Biochemist: The target is a DUF397 domain-containing protein from Streptomyces sp. TS71-3.

Target sequence: MHHQTGSGMPHRDPIRNGMPSRDLGTQGWRKPWSDDAGGACVEAMKLGDGRVALRQSSDPDGPALVFTPREMSSFLAGVKEGDADFLC

Starting minibinder: MKNLTKKQKHKLFMEMLKELFRLANEFVAKMEGAESKEEAEEIYEEFEASFAEARKNYLAKLN

Predicted structure:
């Protein structure tokens, strides 16, 4: 039995801030913060490892912002804990 | 005083995101001009530092 490892292993480009949003795929982008004033220009995708990617709707091929679950929790805690009425 | 409404907190978060996207677009433009691996690494480190500062500024406004 033979198995090949090591030098034949593909390089994995890490998902990181500033990477092209199109490299994360075209499925799964949603608008969690829709506003009338154009603030609804941000879309989010939950990644398979639990991280969250954000892009601008107006530039779907542009750079993505990538946050760890811990970072996203910190940001949303400031928003979510301030109001239970966010569904409106 | 940190008596922020839900609308005010949401506005601060969106302002942080706008700044983060501005920084990311600058990063992409600078990386397009990078001529060496060393220069690209410096640009990335600058971006990471600016990104961290913008996040810190947002979190400070919440507290």
């Amino acid at each position: 039995m033979h198995h090949q490892t090591g030098s034949g292993m593909p390089h994995r480009d890490p998902i990181r801030n500033g990477m092209p949003s199109r490299d994360l795929g075209t499925q799964g982008w949603r608008k969690p913060w829709s506003d009338d004033a154009g603030g609804a220009c941000v879309e989010a995708m939950k990644l398979g490892d639990g991280r969250v990617a954000l892009r601008q709707s107006s530039d779907p091929d542009g750079p993505a912002l990538v946050f760890t679950p811990r970072e996203m929790s910190s940001f949303l805690a400031g928003v979510k804990e301030g109001d239970a009425d966010f569904l409106c | 005083m940190k008596n922020l409404t839900k609308k005010q907190k949401h506005k601060l978060f969106m302002e942080m995101l706008k700044e983060l996207f501005r920084l990311a677009n600058e990063f992409v433009a600078k990386m397009e001009g990078a001529e060496s691996k060393e220069e690209a690494e410096e640009i990335y480190e600058e971006f990471e530092a600016s990104f961290a500062e913008a996040r810190k500024n947002y979190l400070a406004k919440l507290n």

Structural biologist: Every structure and binding outcome here is a prediction from a computed interface, not a measurement.

Biochemist: Is this binder improved by Phe21 to Arg with Tyr44 to Arg?

Structural biologist: It appears not; predicted binding falls sharply. Phe21, in the binder's first helix, lies across the target's strand residues Val42, Leu54, Arg55, Gln56 and Leu65. Tyr44, in the second helix, touches target Arg16. The mutant cannot be placed reliably. Burying a charge or approaching another arginine could each be costly.

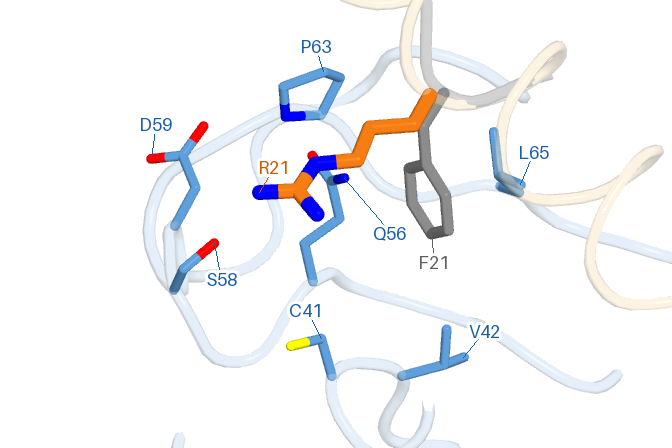
Phe21 to Arg, overlaid on the earlier pose near target Val42, Gln56 and Leu65, with the old side chain gray, the new orange and target residues blue. These views use one predicted model apiece and draw its polar contacts as dashes; the text goes by what most predictions agree on, which may be fewer bonds.

Biochemist: How would you categorise Leu20 to Met with Ala24 to Met?

Structural biologist: Strongly affinity-reducing, by prediction. In the first helix, Leu20 meets target Leu65 and Phe67, while Ala24 sits against target Pro63. No dependable pose emerges. Methionine may crowd the alanine's space, though either mutation could be responsible.

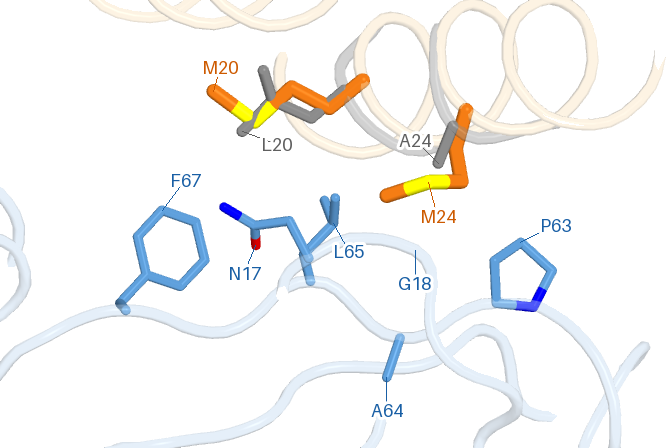
Leu20 to Met and Ala24 to Met, near target Pro63, Leu65 and Phe67.

Biochemist: Does Met16 to Phe with Phe21 to Met make a weaker or stronger partner?

Structural biologist: Much weaker, the prediction suggests. The binder's Met16 rests on target Phe75, and the mutant's placement is uncertain. Both positions stay hydrophobic, so shape probably matters as well as greasiness.

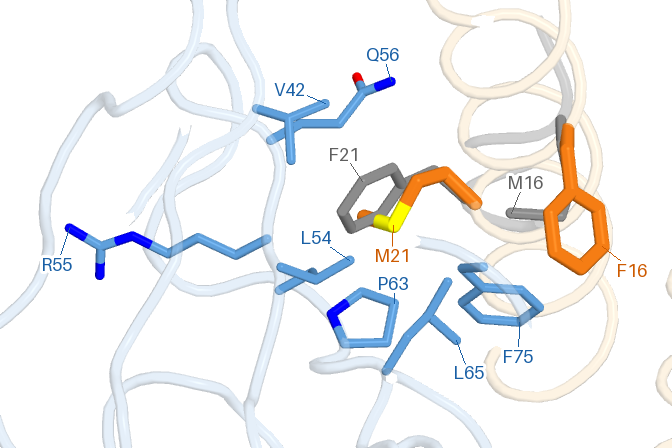
Met16 to Phe and Phe21 to Met, with target Leu54, Leu65 and Phe75.

Biochemist: Do Lys9 to Leu, Phe21 to Tyr and Tyr58 to Phe improve it?

Structural biologist: It appears not; modelled binding worsens. Leu9 keeps the lysine's contact with target Gly78 and adds Val79. Tyr21 hydrogen-bonds to the target backbone at Leu54, Arg55 and Gln56, but loses side-chain packing with Val42 and Leu54. Phe58 still touches target Phe75, without the tyrosine's backbone hydrogen bond. The new bonds may not repay burying a hydroxyl, but no mutation is isolated.

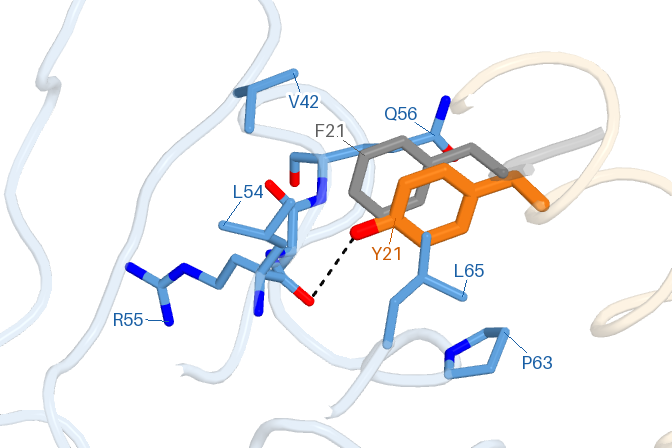
Phe21 to Tyr, beside target Leu54, Arg55 and Gln56.

Biochemist: Which category fits His10 to Glu, Phe21 to Glu and Phe51 to Leu?

Structural biologist: Affinity-reducing in the prediction, heavily so. His10 touches target Trp33 and hydrogen-bonds to Asp35; Phe51 covers target Asn17, Leu65 and Phe67. The mutant has no trustworthy pose. Plausible costs include an acid near Asp35, another against hydrophobic strand residues, and less coverage from Leu51.

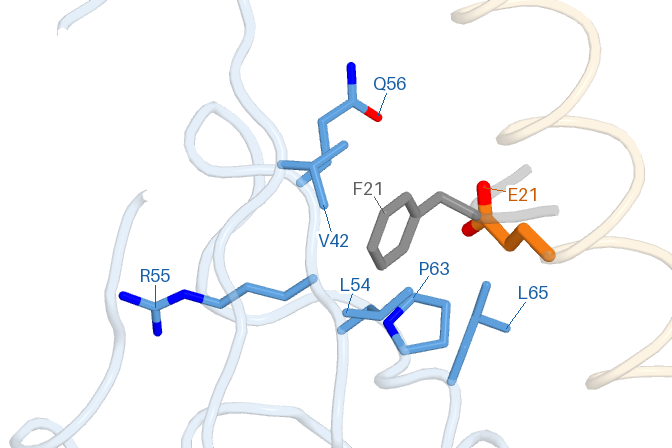
Phe21 to Glu, with target Val42, Leu54 and Leu65.

Biochemist: Is the Tyr58 to His mutant weaker or stronger?

Structural biologist: Apparently neither; predicted binding hardly moves. Tyr58, late in the second helix, touches target Phe75 and hydrogen-bonds to its backbone, whereas histidine makes no lasting contact. Those interactions seem dispensable. The starting design remains the incumbent.

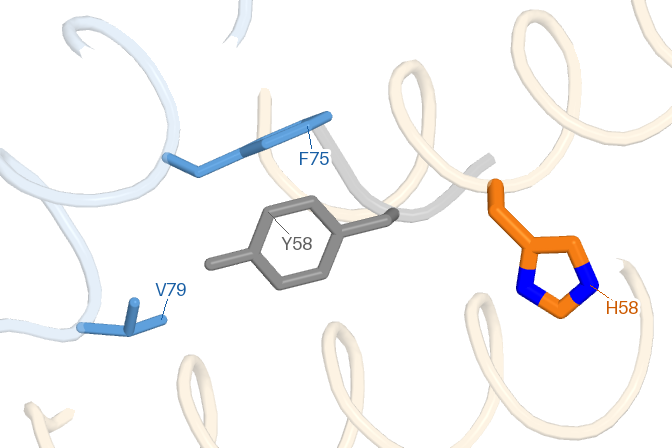
Tyr58 to His, near target Phe75 and Val79.

Biochemist: Is the incumbent improved by Lys6 to Tyr with Ala24 to Trp?

Structural biologist: It appears not; computed binding is far worse, with no settled pose. Lys6 has no steady hold on the target, so I suspect the tryptophan, which needs much more room beside target Pro63 than alanine does.

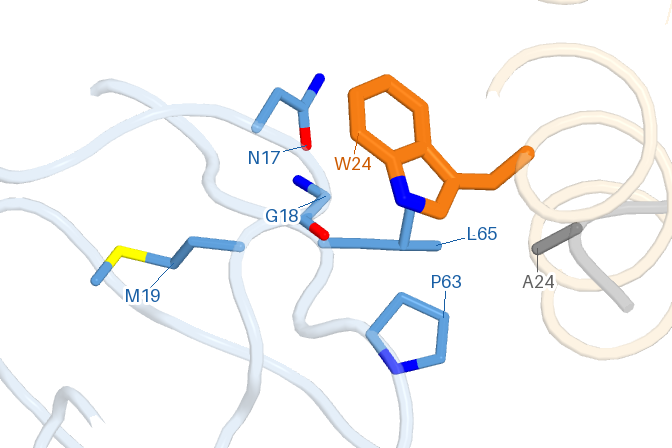
Ala24 to Trp, with target Gly18, Pro63 and Leu65.

Biochemist: How do you categorise Leu62 to Gln?

Structural biologist: Affinity-neutral, as predicted. Leu62, at the end of the second helix, makes no regular contact. Glutamine just grazes target Ser74, Phe75 and Val79, while the binder's Phe13 loses Val79. This edge seems to tolerate polarity, but the mutation is not kept.

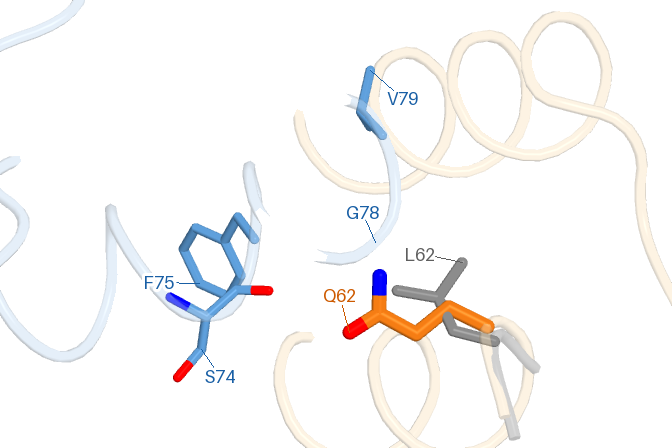
Leu62 to Gln, near target Ser74, Phe75 and Val79.

Biochemist: Does Leu20 to Tyr give a weaker or stronger partner?

Structural biologist: Far weaker in the model. Tyrosine retains target Leu65 and Phe67 and reaches Phe75. Elsewhere, binder Lys6 gains target Glu81 and binder Asn25 loses Pro63. These contacts don't explain the drop; perhaps the bulky, polar-tipped ring fits this hydrophobic patch poorly.

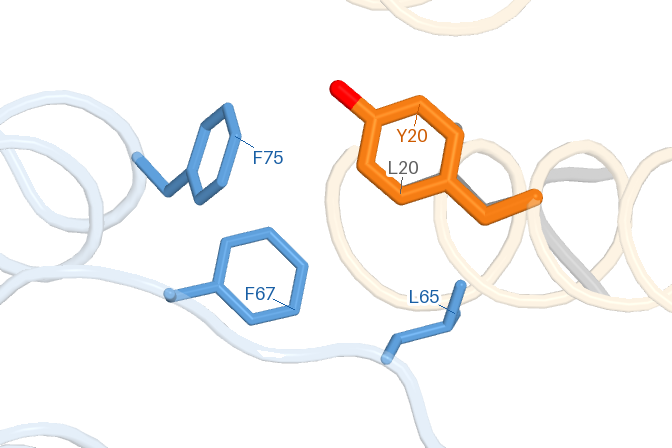
Leu20 to Tyr, against target Leu65, Phe67 and Phe75.

Biochemist: Does Phe21 to Leu improve the binder?

Structural biologist: It appears not; predicted binding drops steeply, and the pose becomes unreliable. This mutation stands alone, so hydrophobicity is not enough here. The broad, flat ring probably covers the target's strands from Val42 to Leu65 in a way leucine cannot.

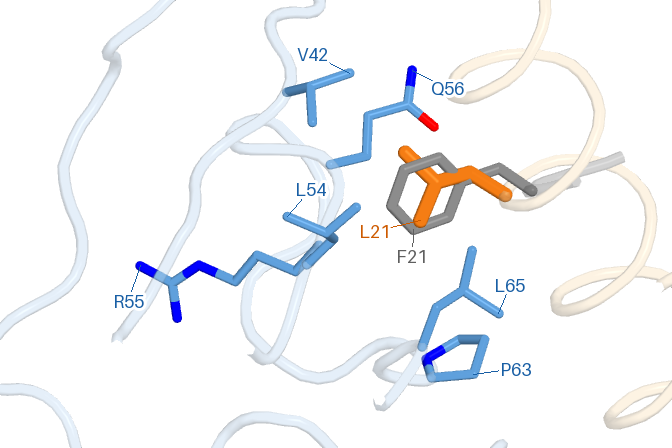
Phe21 to Leu, over target Val42, Leu54, Gln56 and Leu65.

Biochemist: What category does the binder's Arg55 to Gln fall into?

Structural biologist: Affinity-enhancing, by prediction. This second-helix arginine forms a salt bridge with target Glu71 and leans on Phe75. Glutamine gives up the bridge but keeps Phe75, and binder Tyr44 gains a hydrogen bond to the backbone of target Asn17. A shorter, neutral side chain may let the helix settle better. This mutant becomes the incumbent.

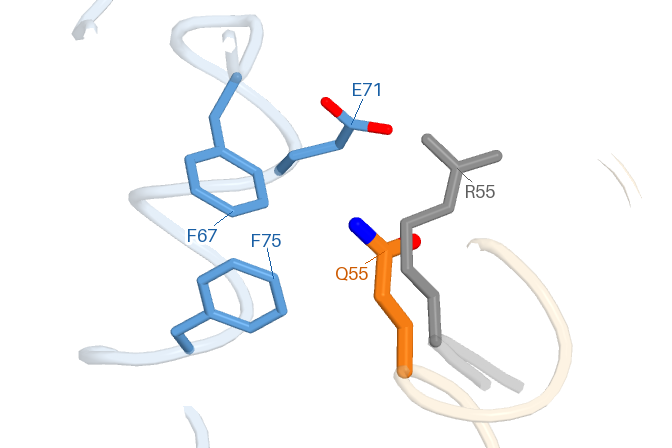
Arg55 to Gln, with target Phe67, Glu71 and Phe75.

Biochemist: Weaker or stronger with Met14 to Glu, Leu17 to Asp and Ala24 to Leu?

Structural biologist: Much weaker, it appears, with no credible predicted pose. In the incumbent, Met14 touches target Trp33, Leu17 meets Val42, Leu54 and Phe67, and Ala24 faces Pro63. Putting acids against hydrophobic surface and enlarging the alanine could all contribute.

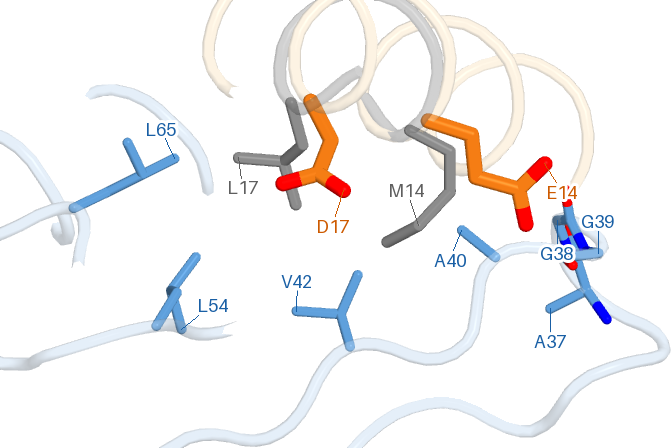
Met14 to Glu and Leu17 to Asp, overlaid on the earlier pose near target Val42, Leu54 and Leu65.

Biochemist: Is the incumbent improved by Phe47 to Tyr with Asn63 to Gln?

Structural biologist: It appears so; predicted binding strengthens. Phe47, in the second helix, touches the target's loop at Asn17 and Gly18. Tyrosine stays against Asn17 and hydrogen-bonds to it, though the Gly18 contact goes, as does binder Leu17's contact with Phe67. The binder's last residue has no steady contact either way, so the hydroxyl is the likelier, unproven, cause. Both mutations carry forward.

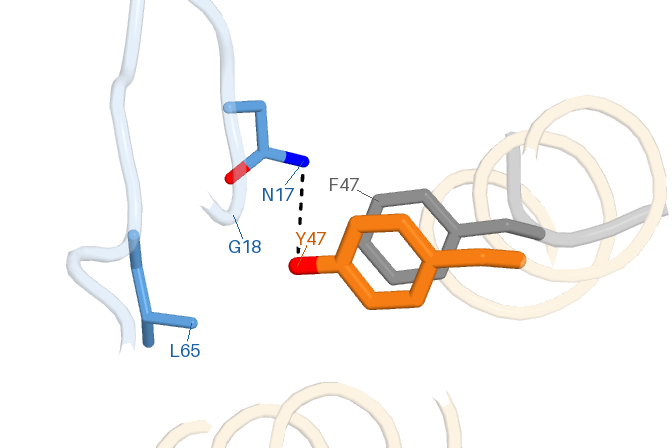
Phe47 to Tyr, beside target Asn17 and Gly18.

Biochemist: How would you classify Ala24 to Asn?

Structural biologist: Predicted to be severely affinity-reducing. Alanine's contact with target Pro63 gives way to an uncertain pose. This single mutation, alongside the methionine, tryptophan and leucine mutants, suggests there is little room here.

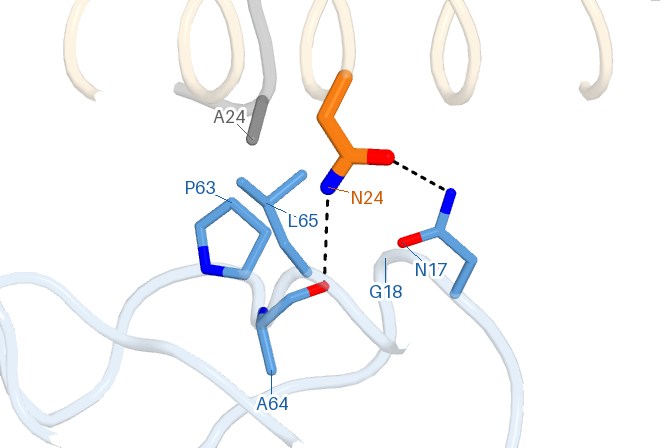
Ala24 to Asn, near target Pro63, Ala64 and Leu65.

Biochemist: Is the mutant with Phe21 to Lys and Tyr47 to Phe weaker or stronger?

Structural biologist: Far weaker by prediction, and not reliably placed. It removes both the ring on the target's strands and the hydroxyl bonded to target Asn17. Earlier designs dock with Phe47, so lysine is the likelier problem.

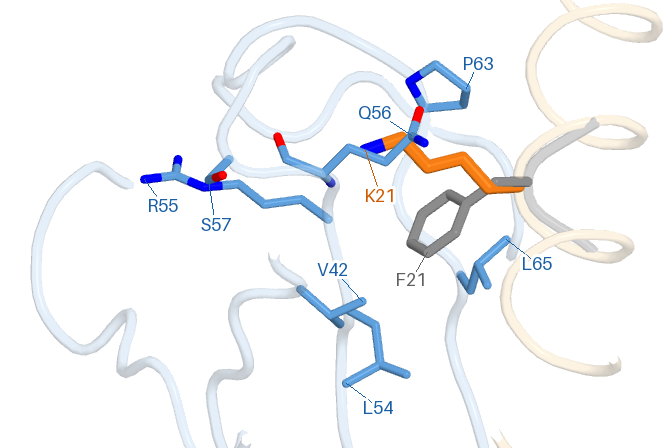
Phe21 to Lys, overlaid on the earlier pose near target Val42, Leu54 and Leu65.

Biochemist: Do His10 to Phe, Phe27 to Tyr and Leu59 to Trp improve the incumbent?

Structural biologist: It appears so; modelled binding improves, and all three are kept. His10 touches only target Trp33 in the incumbent, whereas Phe10 also reaches Ala37, Gly39, Val79 and Glu81. Tyr27 keeps the contact with target Gly18. Trp59 rests against target Ser74 and Phe75, which leucine only brushes.

Elsewhere, binder Tyr47 gains Gly18 and Glu48 hydrogen-bonds to Asn17, while Leu17 loses Val42 and Tyr58 loses its backbone bond to Phe75. Broader aromatic coverage plausibly helps, though the credit cannot be divided.

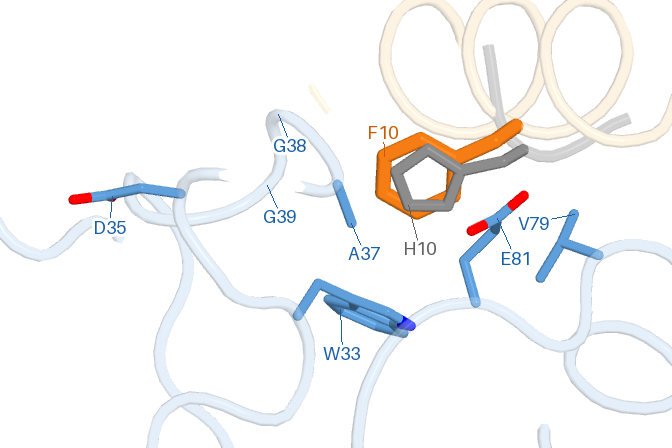
His10 to Phe, among target Trp33, Ala37, Gly39, Val79 and Glu81.

Biochemist: Which design is best overall?

Structural biologist: That last mutant, predicted to bind far better than the start, with a confidently modelled interface. It carries Phe10, Tyr27, Tyr47, Gln55, Trp59 and Gln63.

Final sequence: MKNLTKKQKFKLFMEMLKELFRLANEYVAKMEGAESKEEAEEIYEEYEASFAEAQKNYWAKLQ

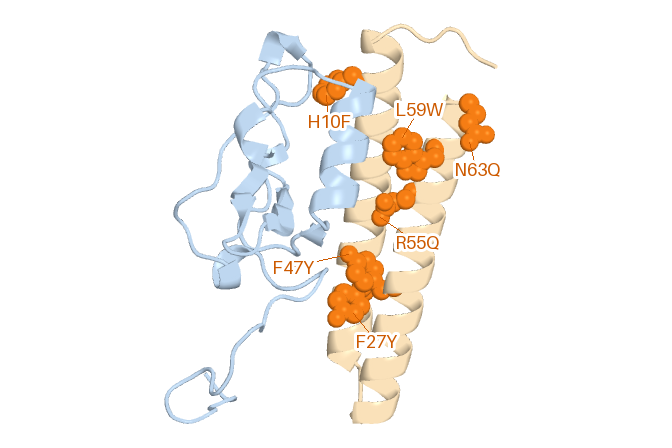
The final complex, with the target pale blue, the binder pale orange and side chains differing from the start as orange spheres.

Biochemist: What does this target want from a binder?

Structural biologist: The predictions favor a closely fitted hydrophobic core: Phe21 across the target's strands, Leu20 against Leu65 and Phe67, and little Ala24 beside Pro63. Binder Phe13, Met16, Leu17 and Phe51 complete that surface, though none is tested alone.

Around it, they favor neutral Gln55, which hydrogen-bonds to target Glu71 in the final model. As parts of combined changes, they also favor Tyr47 bonding to target Asn17, Phe10 by Trp33, and Trp59 by Ser74 and Phe75. Binder positions 58 and 62 seem more forgiving.

They disfavor replacing Phe21, enlarging Ala24, putting tyrosine at position 20 and, probably, bringing charges into the core. Extra contacts alone do not guarantee better predicted binding.